# Nanobody design review: Archease from Nitrospirota

The target is Archease from Nitrospirota, and the binder is a nanobody, with residues in both chains numbered sequentially from the first one shown.

Target sequence: MEILDVSGDIGLRVTATTKEELFVKAACALFSLITDFETIEPLESREIALSADSSEDLMVAWLNELIYNFDVFGFLCKDVTINKLSQRHIKATVKGETFDEEKHKRGFLIKAATYHNLKLVCEPSFSSLEIILDI

Starting nanobody: QVQLQESGGGLVQPGGSLRLSCAASGLTSSIYAMSWYRQAPGKERELVATTRSNSTTPQYADSVKGRFTISRDNAKNTVSLQMNSLKPEDTAVYYCNLREYGRDGYEEYWGQGTQVTVSS

Co-folded model of the target and the binder:
Amino acid sequence: MEILDVSGDIGLRVTATTKEELFVKAACALFSLITDFETIEPLESREIALSADSSEDLMVAWLNELIYNFDVFGFLCKDVTINKLSQRHIKATVKGETFDEEKHKRGFLIKAATYHNLKLVCEPSFSSLEIILDI
Amino acid sequence: QVQLQESGGGLVQPGGSLRLSCAASGLTSSIYAMSWYRQAPGKERELVATTRSNSTTPQYADSVKGRFTISRDNAKNTVSLQMNSLKPEDTAVYYCNLREYGRDGYEEYWGQGTQVTVSS
Repeated sequence: MEILDVSGDIGLRVTATTKEELFVKAACALFSLITDFETIEPLESREIALSADSSEDLMVAWLNELIYNFDVFGFLCKDVTINKLSQRHIKATVKGETFDEEKHKRGFLIKAATYHNLKLVCEPSFSSLEIILDI
Repeated sequence: QVQLQESGGGLVQPGGSLRLSCAASGLTSSIYAMSWYRQAPGKERELVATTRSNSTTPQYADSVKGRFTISRDNAKNTVSLQMNSLKPEDTAVYYCNLREYGRDGYEEYWGQGTQVTVSS
């Protein structure tokens, strides 16, 4: 994971061997910005199922669903299991816990994942993401 | 300018039903989420129900699961909340919330609210 400074927003660069691993690592990278990732315990499970028109749209939807679940429900993601992943669909089981101010530190306040300078590469043995997060 | 107009509130007896509606106009980008929140006197605003464009499953507060149903009409940019088996504890101002998504970020909009009163 690499953090990029982009005019008052935060850029995220993540690489992986597979597309599935890239979605998992992107989620972990996001929550490493939101709090101290090591303090998150995988105590609760939630199911996420999303559809989009392309893999780029699906990655943006994936990160925004996780941001939304944190903003609205306080859910901190720790472990991700990809059950199905295609160009247009993801089904995942996410494990984590509800944010607790006595346990978890506040990191960046992330409002959204954006399409600005979005770069997604998916090859048989190499996948990478570069994305800007609105703070 | 995006505007949200709620309707359908009113006075109803316990066990009754109401249907709230929220129409969005002035959209410039894709809708990401449409939601209903409520605020009872002296309490903080709380989420009731939410839909997201990419998700097939709406989410609900535990206190309303099985009684309330959120639905969305994309052609009319309208979200509705069917409220069944109403209880006095459901008495609140209900607010429509919209998150609109652009290329460089998002915007959040709130309606003015509609009163729901559940009383004998």

No binding was measured; the structures, contacts and effects described here are all output of a structure prediction model.

Trial 1. The edit is D104→Y, in CDR3 of the starting design. It is predicted to destabilize the complex by a wide margin, so the starting design stays the incumbent. In the starting design, the binder's D104 hydrogen-bonds to H116, in a loop of the target. With tyrosine there, the model no longer settles on a confident placement for the residue, so there is no reliable new contact to read. A likely reason is that a small acidic side chain suits the spot beside the target's histidine better than a bulky aromatic one.

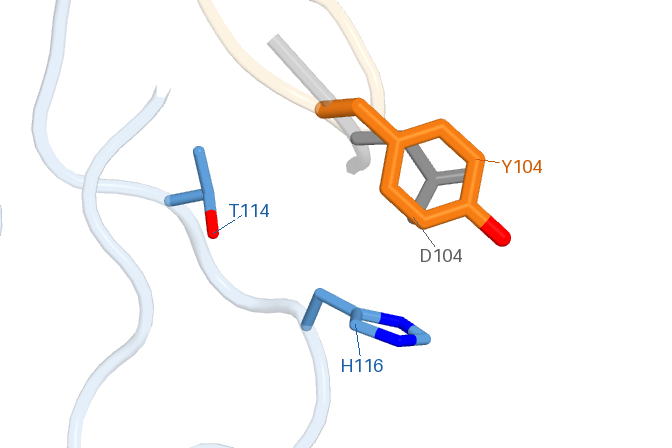
Close-up of D104→Y, with the old side chain in gray, the new one in orange and the target's T114 and H116 in blue. In every panel, a dashed line is a polar contact in that particular model; the discussion ignores those that don't recur across predictions.

Trial 2. The edit is T56→E, in CDR2. Predicted affinity is higher than the starting design's, and the edited design becomes the incumbent. T56 only grazes A49, on a strand of the target. E56 packs against A49, and the two residues also pair through a backbone-to-backbone hydrogen bond. This firmer hold on the strand probably accounts for the gain. The model reports no charged partner for the glutamate, so the benefit should not be put down to a salt bridge.

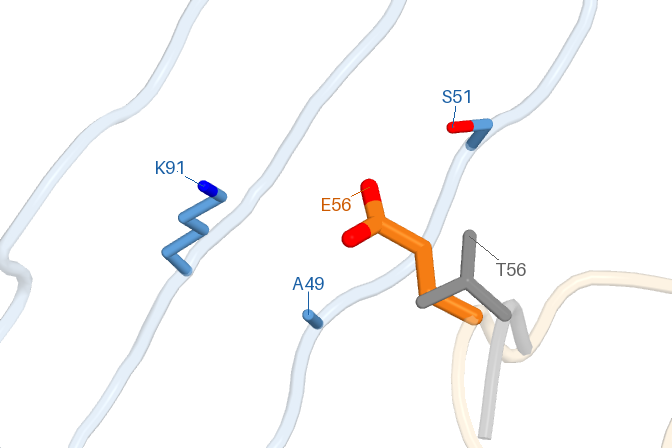
Close-up of T56→E, with the target's A49, S51 and K91.

Trial 3. Three edits are made together: N54→D and S55→R in CDR2, and R99→Q in CDR3. Predicted binding is far weaker, and the incumbent is kept. In the incumbent, N54 hydrogen-bonds to the target's S51 through both its side chain and its backbone, and packs on A61. S55 lightly touches A49, L50 and E65. R99 packs on Y68 and forms a salt bridge with D71, both on the target's helices. None of the three replacements is placed with confidence. Swapping R99 for an uncharged glutamine should give up the attraction to D71, but the trial cannot say how much each edit contributes.

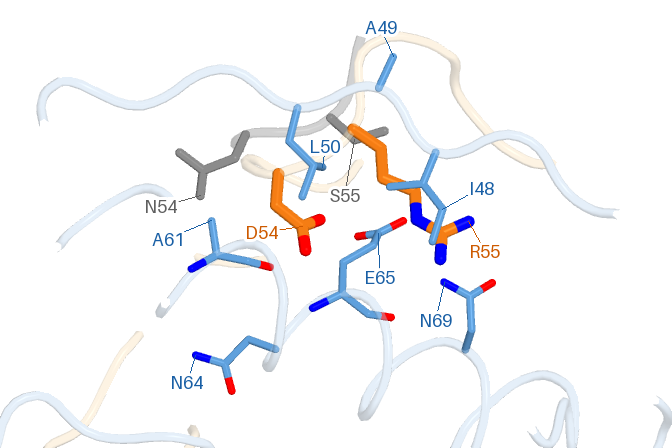
Close-up of N54→D and S55→R, laid onto the earlier design's pose, with the target's I48, A49, L50, A61, N64, E65 and N69.

Trial 4. The edit is S55→L, in CDR2. It is predicted to destabilize the complex, a plain loss though not an extreme one, and the incumbent remains. The serine makes only light contact with A49, L50 and E65, while the leucine packs on L50. Its neighbor E56 also gains packing on L50 and a hydrogen bond to S51, but the binder's Q59 stops packing on the target's F73. The contact changes point both ways and do not settle the matter; perhaps the larger side chain simply fits less well here than the small serine.

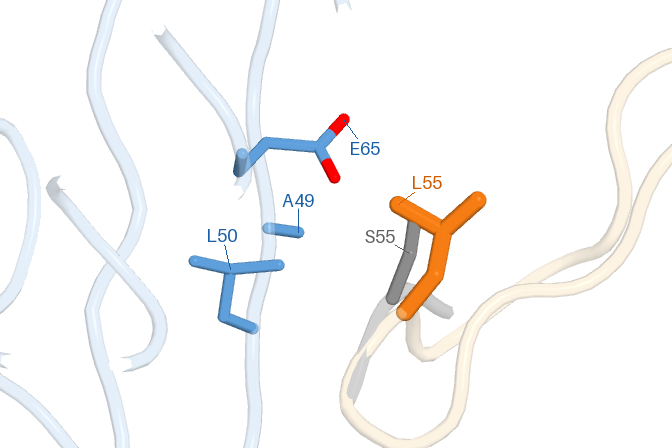
Close-up of S55→L, with the target's A49, L50 and E65.

Trial 5. Three edits arrive together: Y32→H in CDR1, and Y101→D and G105→F in CDR3. The complex is predicted to be much less stable, and the incumbent stands. Before the edits, Y32 packs on the target's N64 and Y68, and its side chain hydrogen-bonds to the backbone of N64 and E65. Y101 lightly touches N64, and G105 brushes T114 and D134. Afterward, none of the three new residues has a confident placement. Y32 had the most contact to lose, which makes it a reasonable suspect, but the edits are not separated.

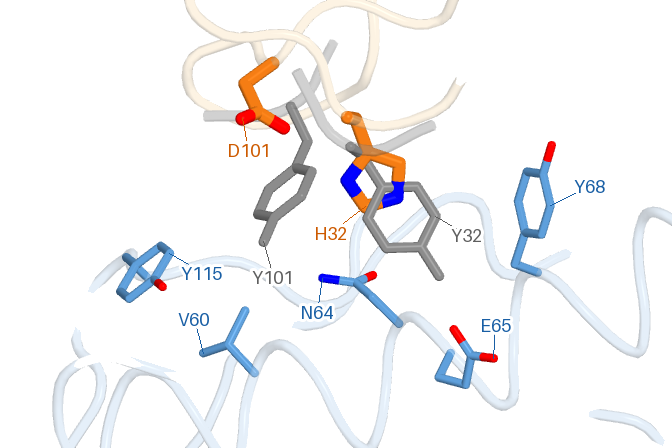
Close-up of Y32→H and Y101→D, with the target's V60, N64, E65, Y68 and Y115.

Trial 6. The edit is R103→E, in CDR3. Predicted affinity is essentially unchanged, and the incumbent is retained. The arginine lies lightly against the loop formed by the target's T114, Y115 and H116, and the glutamate touches the same three residues just as lightly. Even a reversal of charge makes little difference, which suggests that this side chain carries little of the predicted binding.

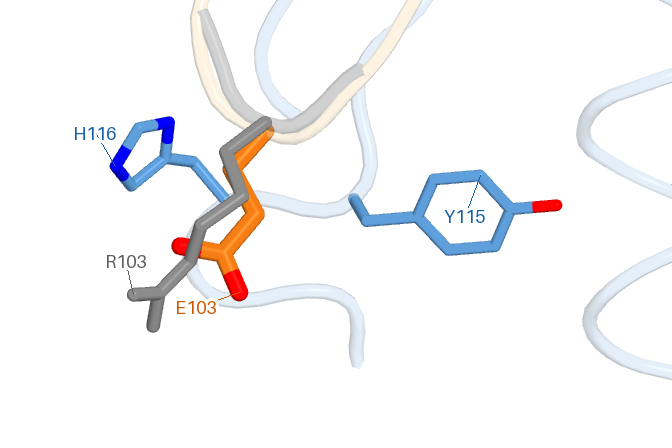
Close-up of R103→E, with the target's Y115 and H116.

Trial 7. The edit is Y106→Q, in CDR3. It is predicted to stabilize the complex, and the edited design becomes the incumbent, now carrying E56 and Q106. The tyrosine packs on K111 and A112, on a strand of the target; the glutamine keeps the packing on A112 but not that on K111. The listed contacts therefore shrink while the prediction improves, and they do not explain the gain. What the result does show is that a large aromatic ring is not needed at this position.

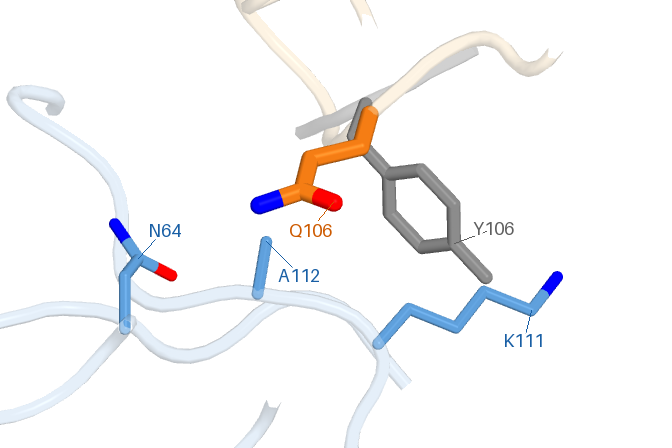
Close-up of Y106→Q, with the target's N64, K111 and A112.

Trial 8. The edit is G105→R, in CDR3. Predicted binding is about as strong as before, and the incumbent is kept. The glycine lightly touches A112, T114 and D134 of the target. The arginine still grazes T114 and D134 but forms no salt bridge with that aspartate, while the binder's Y101 now packs on N64. A long, positively charged side chain is evidently tolerated here, without a predicted benefit.

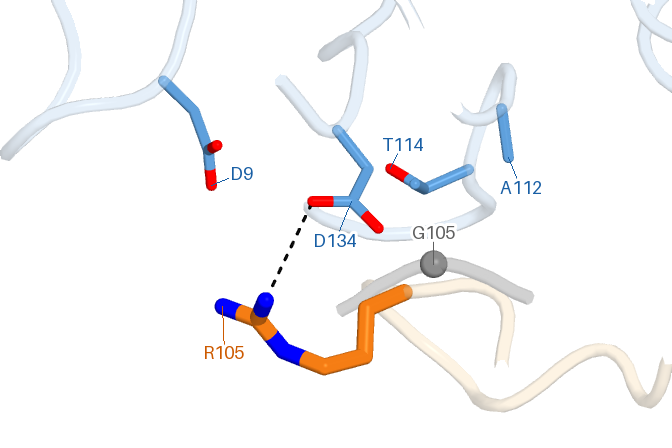
Close-up of G105→R, with the target's D9, A112, T114 and D134.

Trial 9. The edit is N54→G, in CDR2. Predicted affinity is far lower, and the incumbent stays. The backbone-to-backbone hydrogen bond with the target's S51 survives. What disappears is the work of the asparagine side chain: its own hydrogen bond to the S51 backbone and its packing on A61. Glycine has no side chain to offer either, so these losses are the likely cause.

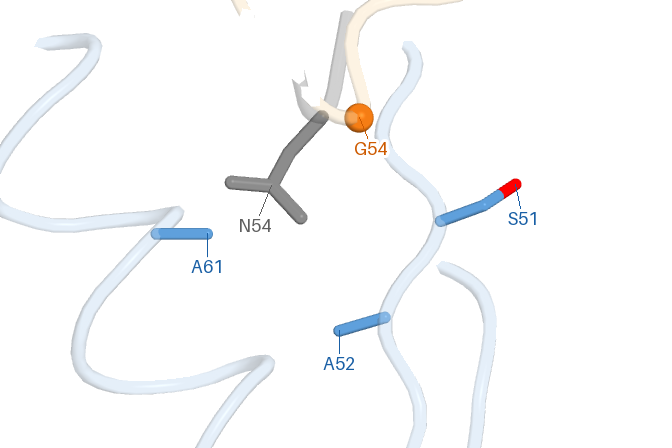
Close-up of N54→G, with the target's S51, A52 and A61.

Trial 10. The edit is R52→I, in CDR2. It is predicted to destabilize the complex severely, and the incumbent is unchanged. R52 packs on Y68 and forms a salt bridge with E65, both helix residues of the target. Isoleucine still packs on Y68 but has no charge with which to answer the glutamate. Since the packing persists, the lost salt bridge is the most likely reason for the drop.

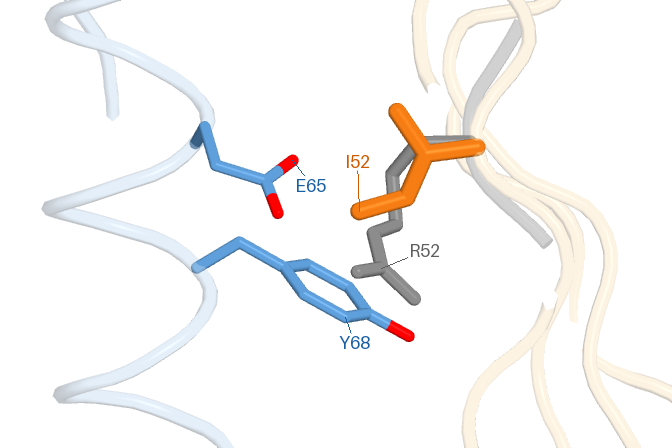
Close-up of R52→I, with the target's E65 and Y68.

Trial 11. The edit is S55→R, in CDR2, this time on its own. Predicted binding is much weaker, and the incumbent holds its place. The arginine does find partners: a salt bridge with the target's E65 and a hydrogen bond to the backbone of E47. Meanwhile the binder's Y32 loses its packing on N64 and its hydrogen bonds to the backbone of N64 and E65, gaining one to the E65 side chain instead. Y101 picks up packing on N64. The bulky new side chain may cost more in disturbed neighbors than its own contacts return.

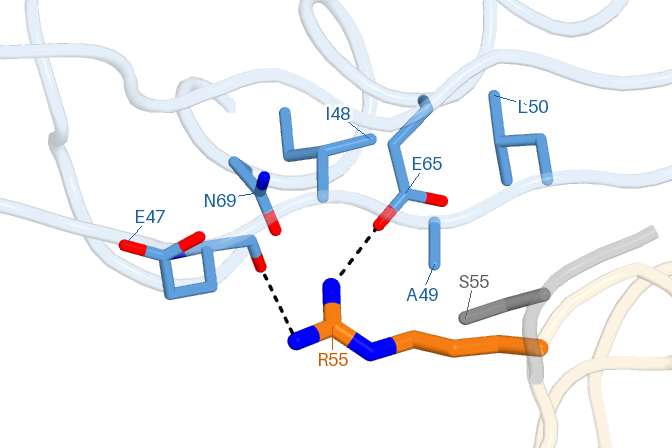
Close-up of S55→R, with the target's E47, I48, A49, L50, E65 and N69.

Trial 12. The edit is R103→N, in CDR3. Predicted affinity is about level with the incumbent, which is kept. The arginine rests lightly on T114 and H116, whereas the shorter asparagine has no steady contact with the target. Losing so slight a touch costs little, in keeping with the idea that the side chain at 103 matters little to the prediction.

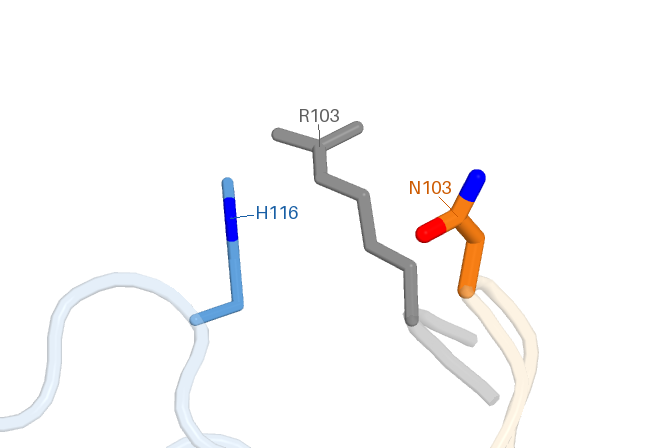
Close-up of R103→N, with the target's H116.

Trial 13. Three edits are combined: A33→M in CDR1, N54→S in CDR2 and R99→K in CDR3. The complex is predicted to be far less stable, and the incumbent remains. M33 packs on N64 as well as Y68, where A33 reached only Y68. S54 keeps the backbone pairing with S51 but loses the side chain's hydrogen bond and the packing on A61. K99 keeps the positive charge yet merely grazes D71, without the salt bridge or the packing on Y68. The whole pose also shifts: Y32 gives up its contacts with N64 and the E65 backbone, while Q59 and Y101 gain packing. The loss cannot be assigned to any one edit.

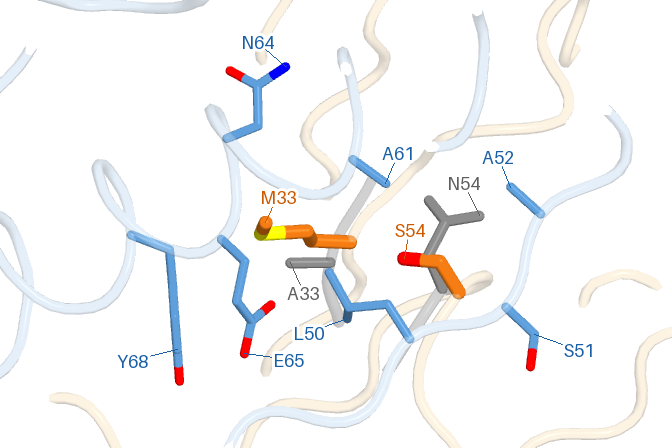
Close-up of A33→M and N54→S, with the target's L50, S51, A52, A61, N64, E65 and Y68.

Trial 14. Three edits are made at once: S55→V and E56→I in CDR2, and Q106→A in CDR3. Predicted binding is far weaker, and the incumbent is not replaced. V55 packs on L50, but I56 only skims A49, without the packing and backbone pairing that E56 has there. A106 lightly touches K111, A112 and D134, where Q106 packs on A112. Y32 also trades its hydrogen bond to the N64 backbone for one to E65. The weaker hold on A49 may contribute, though the edits cannot be told apart.

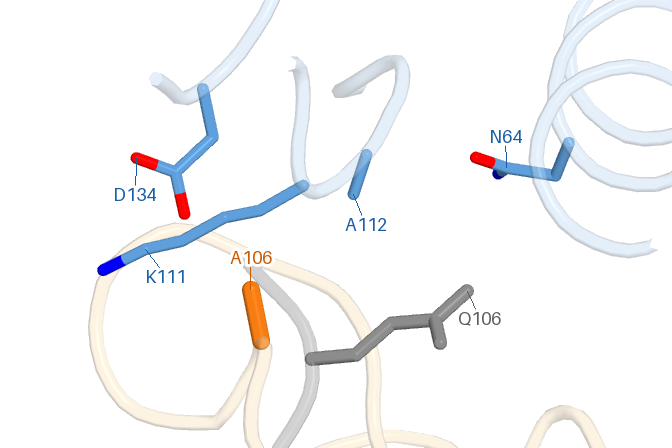
Close-up of Q106→A, with the target's N64, K111, A112 and D134.

Trial 15. Three edits come together: T28→I in CDR1, and Y101→I and G105→K in CDR3. Predicted affinity is higher, and the edited design becomes the incumbent. Residue 28 has no steady contact with the target before or after. Y101 only grazes N64, while I101 packs on N64 and A112, a plausible source of some of the gain for a compact greasy side chain. K105 lightly touches T114 and D134. Nearby, R103 gains a backbone-to-backbone hydrogen bond with H116, D104 packs on H116, and the backbone of Q106 hydrogen-bonds to D134. How the credit divides among the three edits is unknown.

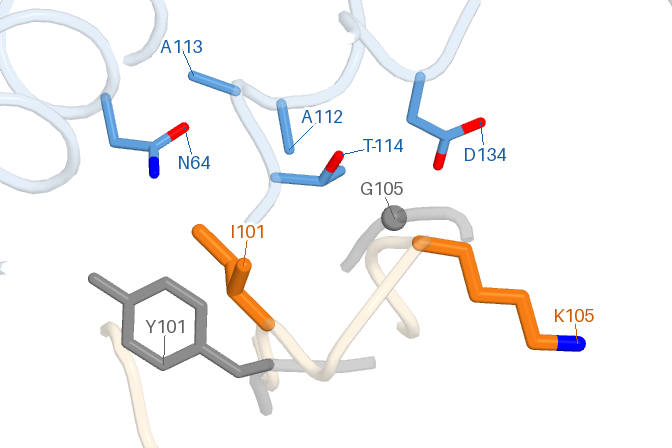
Close-up of Y101→I and G105→K, with the target's N64, A112, A113, T114 and D134.

The overall best is the design from trial 15, which carries T28→I, T56→E, Y101→I, G105→K and Y106→Q. Its predicted affinity is far higher than the starting design's.

Final nanobody: QVQLQESGGGLVQPGGSLRLSCAASGLISSIYAMSWYRQAPGKERELVATTRSNSETPQYADSVKGRFTISRDNAKNTVSLQMNSLKPEDTAVYYCNLREIGRDKQEEYWGQGTQVTVSS

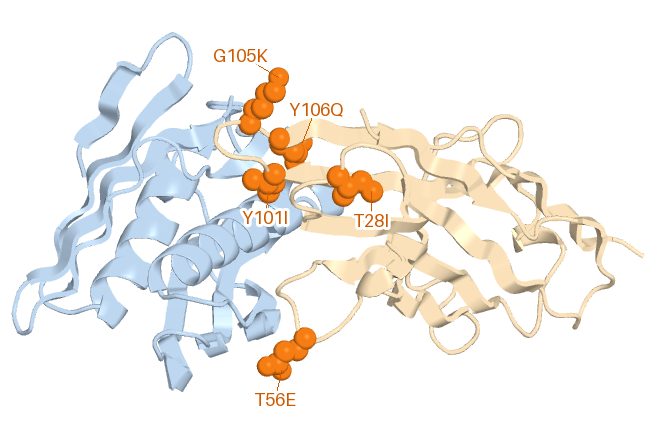
The whole final complex, with the target in pale blue, the binder in pale orange and the side chains that differ from the start as orange spheres.

## What this target wants from a binder

The predictions favor a CDR2 that meets both the target's helices and its strand at A49 to S51. Position 52 wants a positive charge for E65; a greasy side chain that keeps the packing on Y68 is not enough. Position 54 wants asparagine, whose side chain reaches the S51 backbone and A61. Glycine alone there is predicted to be very costly, and serine and aspartate appear only in losing combinations. Position 55 is best left as a small serine: leucine and arginine each weaken predicted binding alone, and valine does no better in company. Glutamate at 56 is favored for its hold on A49.

In CDR1, Y32 and A33 sit against the helix residues N64 and Y68. Both were changed only alongside other residues, so keeping them is the cautious choice rather than a proven need. The same holds for R99 in CDR3, which pairs with D71. S35, L47 and T50 also touch the helices but were never varied.

In the rest of CDR3, an acidic residue at 104 is favored beside H116, and tyrosine there is to be avoided. Position 106 does better with glutamine than with tyrosine. Isoleucine at 101 and lysine at 105 belong to the best design, though their separate effects are unknown. Position 103 tolerates arginine, glutamate or asparagine, which makes it a natural place to adjust other properties.

The broader lesson is that adding contacts is not the same as improving a design. Arginine at 55 gains a salt bridge and still lowers predicted affinity, while glutamine at 106 packs on less of the target and raises it. The predictions favor protecting the charge pairing at 52 and the side-chain hydrogen bond at 54 first, then testing CDR3 edits one at a time.